# Mutating a minibinder against a YCII-related protein

The starting design is an 87-residue minibinder for a YCII-related domain-containing protein from Sphingomonadales.

Target sequence: MKLYRCLVRGENFPGQLIGKKGLVGFYTTRWVEAVSLEEAEMSALEAMRIDPAFEIVSPKLRKQFKAMVYFDKIVEVPPETPRVPNKGATWFEI

Starting binder: MRRRLRLLSDEGGIILFEAELDDKELTVELDKNTLNIIISKDDGKAVSKEELAAALSLVFRAARELGFNFPPPDEDFPFFDDDVDIQ

The two are predicted to dock like this:
Amino acid sequence: MKLYRCLVRGENFPGQLIGKKGLVGFYTTRWVEAVSLEEAEMSALEAMRIDPAFEIVSPKLRKQFKAMVYFDKIVEVPPETPRVPNKGATWFEI
Amino acid sequence: MRRRLRLLSDEGGIILFEAELDDKELTVELDKNTLNIIISKDDGKAVSKEELAAALSLVFRAARELGFNFPPPDEDFPFFDDDVDIQ
């Protein structure tokens, strides 16, 4: 089991998530325990799916806006690395 | 290269900053509870990657001084810049 730090980028998300019109993007950093890079991606996506910050993004809404998530960086870090804050995101208008 | 962060308000768990990046101004809103950061321009125009990186660098400096955490962590974020001025 390894610890991964993931820099996650979102594109084409509905701006209503942050009280904006139009489309927004985001960056968020998530720490996940996984045995491989591929598992780390899946675990990070699941953690984000249940995050209250994304609660109003239904499968229908994601399909309508063609919202996409990309992993810009995945790096293995020491297991004792602080996982702070492991929530929230940085949002910006596209 | 002039990069400044000016505190506009700190009320109700929301911190508002104006980030001055040379001749450009961005609004930065931090929610202390959700740890969401919203970076925007007055006219709603797109925020470039360079503007985002510069604004985040300033914000992480301010967050460290104000003692709150938010993603990404300040030590590991690749866009940090040592030339920040916080008011």
């Amino acid at each position: 089991m390894k610890l991964y730090r993931c820099l996650v980028r979102g594109e084409n998300f509905p701006g209503q998530l942050i009280g904006k019109k139009g489309l927004v993007g985001f960056y968020t950093t998530r720490w996940v325990e996984a045995v491989s890079l591929e598992e780390a991606e899946m675990s990070a996506l699941e953690a984000m799916r249940i995050d209250p910050a994304f609660e109003i993004v239904s499968p229908k809404l994601r399909k309508q806006f063609k919202a996409m998530v990309y992993f810009d960086k995945i790096v293995e870090v020491p297991p004792e690395t602080p996982r702070v804050p492991n929530k929230g995101a940085t949002w910006f208008e596209i | 290269m002039r990069r400044r962060l000016r505190l506009l308000s700190d009320e109700g768990g929301i911190i508002l900053f104006e980030a001055e990046l040379d001749d450009k101004e961005l609004t930065v809103e931090l929610d202390k509870n959700t740890l969401n950061i919203i970076i925007s321009k007055d006219d709603g125009k797109a925020v470039s990657k360079e503007e985002l990186a510069a604004a985040l660098s300033l914000v992480f400096r301010a967050a460290r001084e104000l003692g709150f955490n938010f993603p990404p962590p300040d030590e590991d974020f690749p866009f940090f810049d040592d030339d920040v001025d916080i008011q």

The binder's fourth strand pairs with the target's strand at A89 and W91, through backbone hydrogen bonds from I37 and I39. Binder V47 extends the pairing to target E93, while L52 and L56, on the first helix, rest against target Y27, F92 and T90. A later binder loop runs past target V84, W31 and R5.

The structures are computed, and each change in binding reflects how a structure predictor rates the interface, with nothing measured. Each mutant is compared with the parent, meaning the best design so far.

## L to Y at position 35

This mutant ranks better and becomes the parent. On the binder's fourth strand, Y35 keeps leucine's packing against target P85 and K87 and adds a backbone hydrogen bond with A89, although binder N33 loses its bond to K87. An aromatic ring suits proline and the aliphatic stem of lysine, and may help seat the strand.

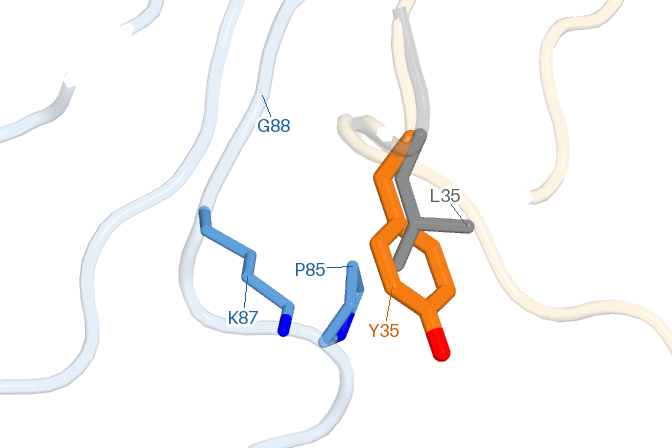
L to Y at position 35 near target P85, K87 and G88, with the old side chain gray, the new one orange and target residues blue. Only one of the repeated predictions is pictured each time, with dashes for its possible hydrogen bonds; the discussion ignores those that don't recur across predictions.

## S to K at position 40, G to D at position 44

The pair is predicted to impair binding and is dropped. Both original residues only graze the target. Binder K40 now lies against target K20, and loop residue D44 forms a salt bridge with that lysine but also approaches target E93. Like charges may cancel the benefit, though neither mutation is tested alone.

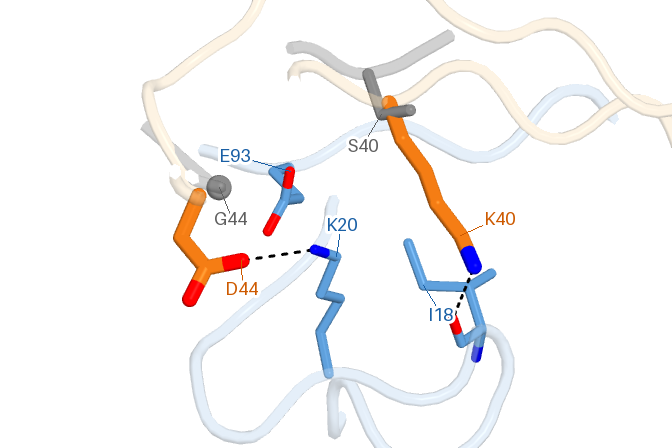
S to K at position 40 and G to D at position 44, with target I18, K20 and E93.

## T to Y at position 34, K to Y at position 45, D to R at position 76

Together these rank worse, so the parent stays. Binder loop positions 34 and 45 make little contact before or after. D76 gives up its salt bridge with target R5, and the arginine, plausibly repelled there, lies by target P85, K87 and A89 instead. The pose shifts, with binder I39 replacing V47 against target F92 and E93.

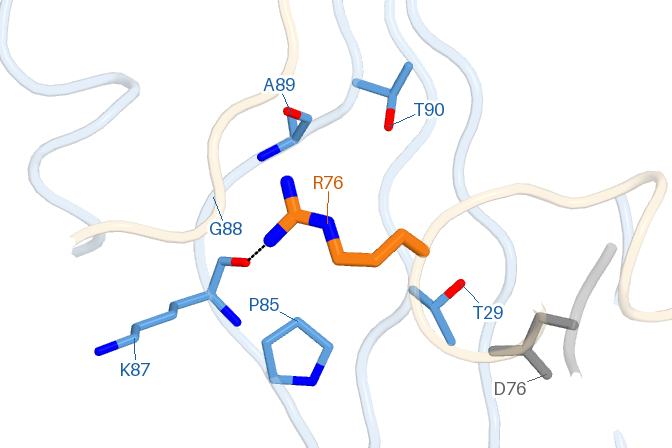
D to R at position 76 near target T29, P85, K87, G88, A89 and T90, with the old binder laid onto the new pose.

## L to I at position 52

The ranking hardly moves, and the mutation is not kept. In the binder's first helix, isoleucine holds on to target F92 but loses Y27, while binder I39 gains contact with T90. Either hydrophobic shape seems adequate beside these aromatic rings.

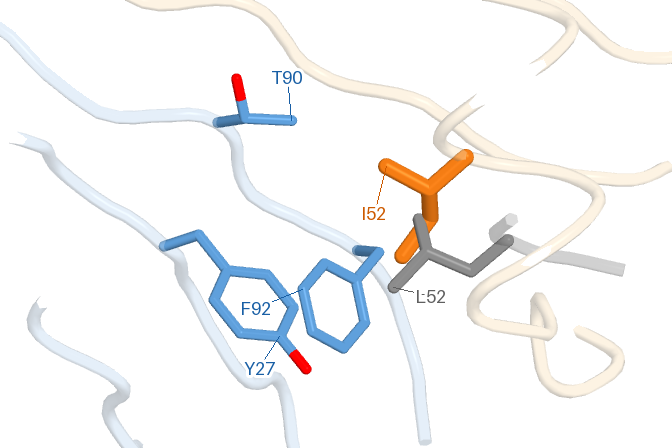
L to I at position 52, with target Y27, T90 and F92.

## Y to G at position 35, V to L at position 47

A weaker binder is expected, and the parent is unchanged. Glycine has no side chain to lay on target P85 and K87, and the backbone bond with A89 disappears. Binder L47 loses valine's contact with target F92 and its pairing with E93. Either loss could account for the decline.

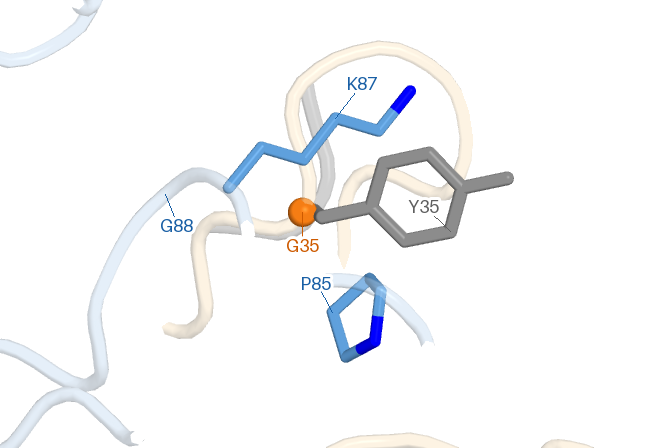
Y to G at position 35, with target P85, K87 and G88.

## A to M at position 46, V to Q at position 47

This mutant ranks worse and is set aside. In the parent, binder A46 sits against target I94 while V47 engages F92 and E93. M46 merely brushes E93, and Q47 has no stable contact. This loop may need compact residues to stay close to the target strand.

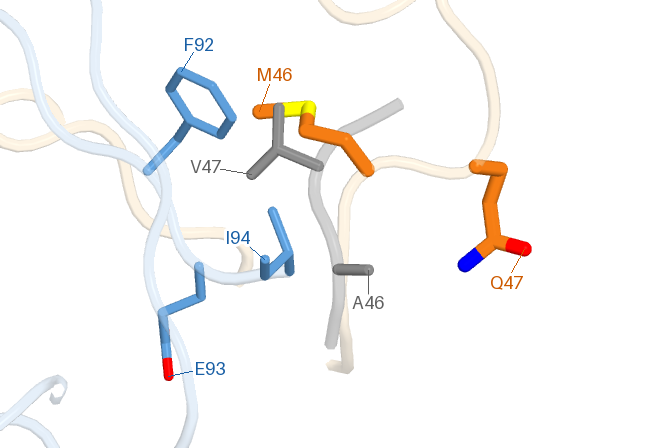
A to M at position 46 and V to Q at position 47, with target F92, E93 and I94.

## P to G at position 73

Predicted binding is essentially unchanged, and the parent stays. The binder's loop proline rests on target T29 and W31, whereas glycine only skims T29. That packing apparently contributes little.

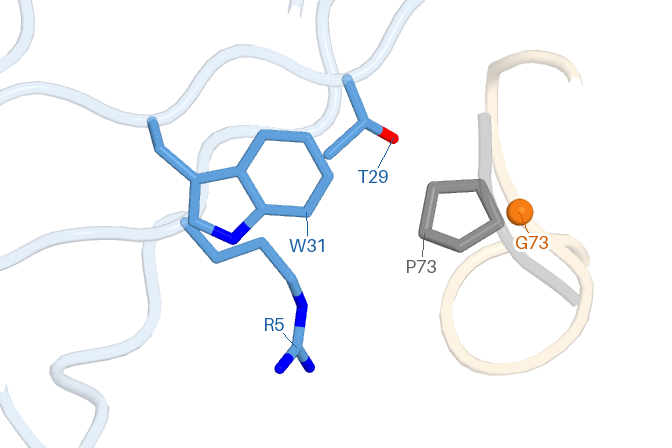
P to G at position 73, with target R5, T29 and W31.

## E to H at position 18, L to I at position 52, P to N at position 72

The combination is predicted to improve binding, and all three mutations carry forward. Binder position 18, on the second strand, has no lasting target contact either way, and I52 again keeps F92 while losing Y27. In the binder loop, N72 retains proline's contacts with target Y27 and T28, loses L7, and hydrogen-bonds to T29 and T90.

An amide suits those threonines, and I52 was neutral alone, so N72 is a plausible contributor, but its effect is not isolated.

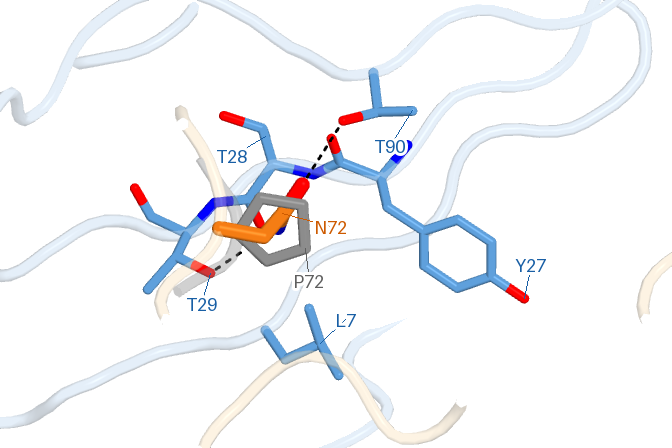
P to N at position 72, with target L7, Y27, T28, T29 and T90.

## F to W at position 17, E to K at position 20

This mutant ranks better and takes over as parent. Both positions lie on the binder's second strand, and neither touches the target consistently before or after. The contacts do not explain the gain.

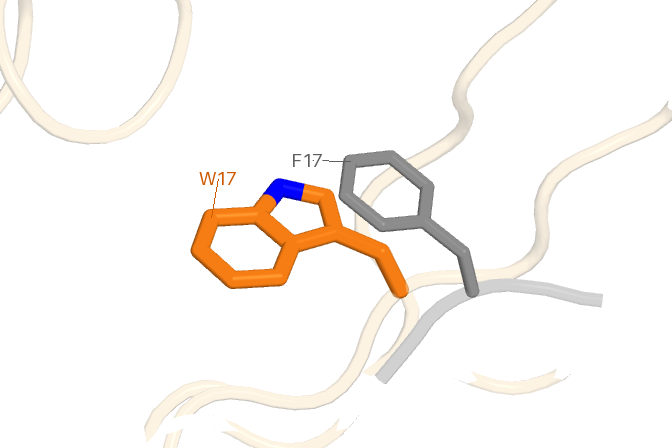
F to W at position 17, with no target residue close enough to be drawn.

## L to T at position 56

The mutation is predicted to impair binding and is rejected. Leucine reaches from the binder helix to target T90, which the shorter, more polar threonine scarcely meets. The parent's contacts from T34 and N36 to target A53 also vanish. Nonpolar reach seems to matter here.

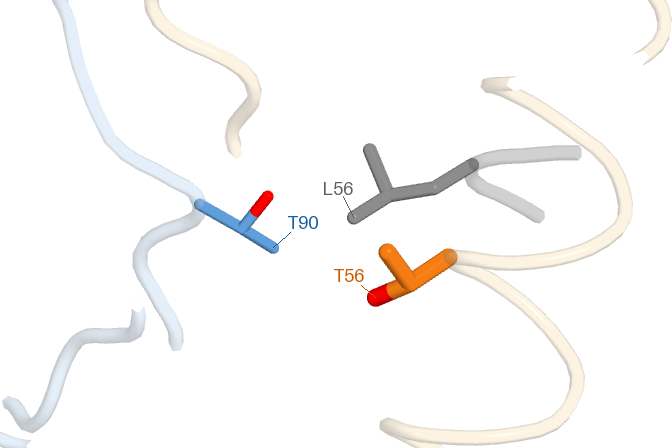
L to T at position 56, with target T90.

## P to M at position 71

The mutant ranks level with the parent and is not adopted. The binder's loop proline touches target V84. Methionine keeps that contact, reaches W31 and P82, and adds a backbone hydrogen bond with V84, so a larger footprint need not improve the prediction.

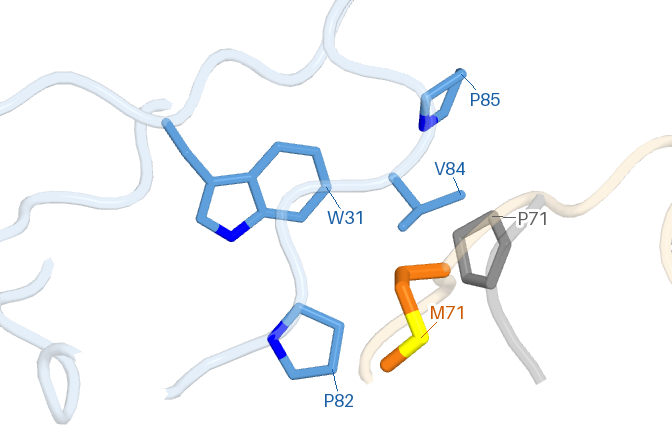
P to M at position 71, with target W31, P82, V84 and P85.

## I to A at position 37, G to L at position 44, D to R at position 82

A far weaker binder is expected, and the mutant is discarded. The prediction no longer settles on a reliable pose, so the new contacts are unknown. In the parent, I37 pairs with target A89 and W91 and lies against T90, while loop residues G44 and D82 are peripheral. Trimming that central strand residue is a reasonable suspect, but the other mutations may contribute.

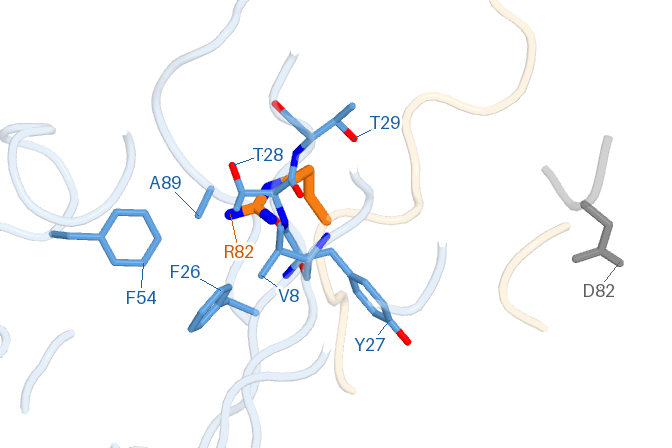
D to R at position 82, with the mutant laid onto the earlier pose near target V8, F26, Y27, T28, T29, F54 and A89.

## I to T at position 39

This single mutation ranks far worse, leaving the parent in place. Binder T39 preserves the strand pairing with target W91 and even adds a hydrogen bond to its backbone, but loses isoleucine's packing on T90. Binder N36 also loses its bond to target A53. Both side chains are beta-branched, which suggests that hydrophobic bulk is what matters.

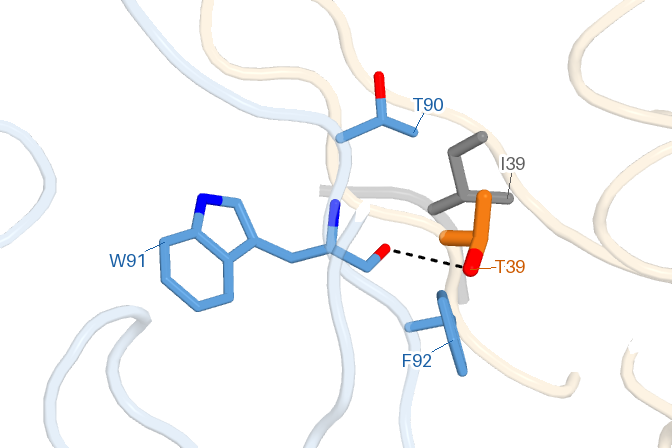
I to T at position 39, with target T90, W91 and F92.

## K to R at position 49, L to D at position 56

These helix mutations are predicted to impair binding severely and are not kept. Binder K49 only grazes target Y27, whereas R49 comes near the like-charged target R9. D56 trades packing on target T90 for a hydrogen bond, and the contacts with target A53 go. This fits a nonpolar preference at 56, though repulsion at 49 may add to the loss.

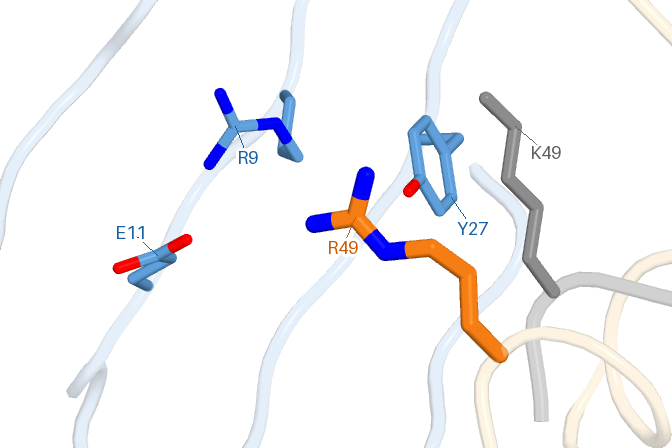
K to R at position 49, with target R9, E11 and Y27.

## V to N at position 47, N to Y at position 69, F to E at position 79

The mutant ranks far below the parent and is dropped. Among these binder loop residues, N47 loses valine's hold on target F92 and E93, while Y69 touches V84 just as asparagine does. E79 abandons phenylalanine's packing on target L7 and Y27, a surface ill suited to a carboxylate. Losing hydrophobic contact at both 47 and 79 is a likely explanation.

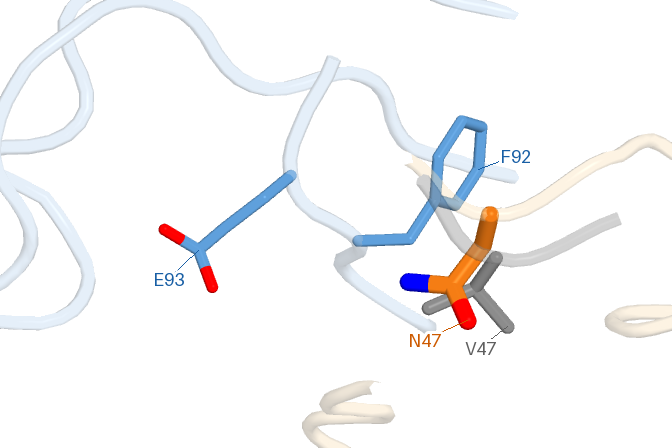
V to N at position 47, with target F92 and E93.

## D to F at position 76, P to A at position 78

Much weaker binding is predicted, so the parent stands. Both original loop residues engage target R5, D76 through a salt bridge and P78 through packing. F76 finds no stable partner, and A78 only brushes target K73. Releasing R5 probably hurts, although the mutations cannot be separated and the contacts with target A53 are lost too.

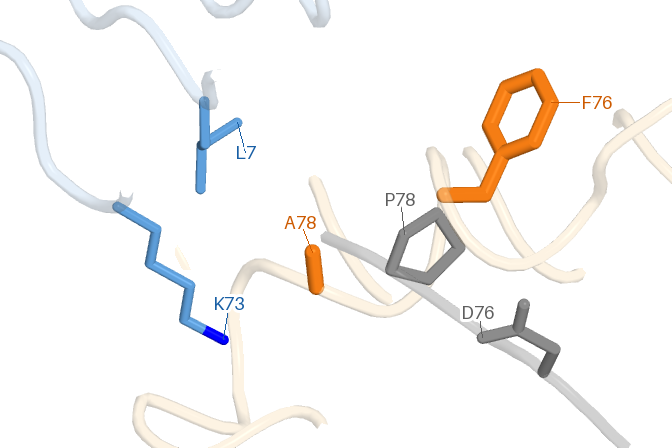
D to F at position 76 and P to A at position 78 near target L7 and K73, with the old binder laid onto the new pose.

## What this target wants

The best design carries W17, H18, K20, Y35, I52 and N72. It ranks far better than the start, and its predicted interface is confident.

Final binder: MRRRLRLLSDEGGIILWHAKLDDKELTVELDKNTYNIIISKDDGKAVSKEEIAAALSLVFRAARELGFNFPNPDEDFPFFDDDVDIQ

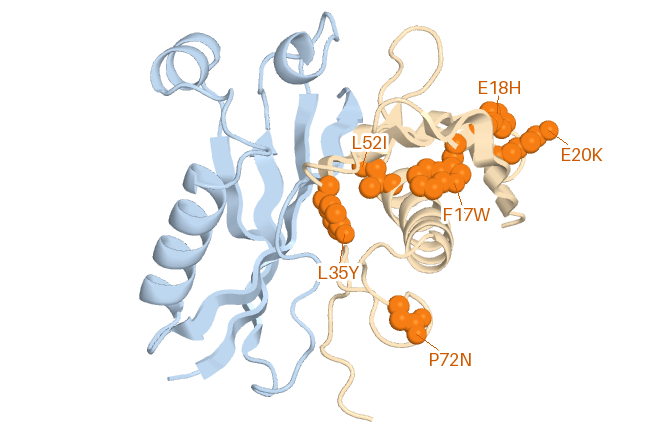
The final complex, with the target pale blue, the binder pale orange and side chains that differ from the start as orange spheres.

The predictions favor a binder strand paired with target A89 and W91, with isoleucines at 37 and 39 covering T90 and tyrosine at 35 against P85 and K87. They also favor leucine at 56 beside T90, and either leucine or isoleucine at 52 beside F92. Single mutations support the choices at 35, 39, 52 and 56.

Combined mutations suggest keeping binder V47 against target F92 and E93, an aromatic at 79 against L7 and Y27, and an acid at 76 facing R5. Binder positions 71 and 73 appear more tolerant.

The main thing the predictions disfavor is trading hydrophobic packing around target T90 for polar side chains, even when a hydrogen bond results. Placing like charges near target R9, K20 or E93 also looks unfavorable, though that evidence comes only from combined mutations.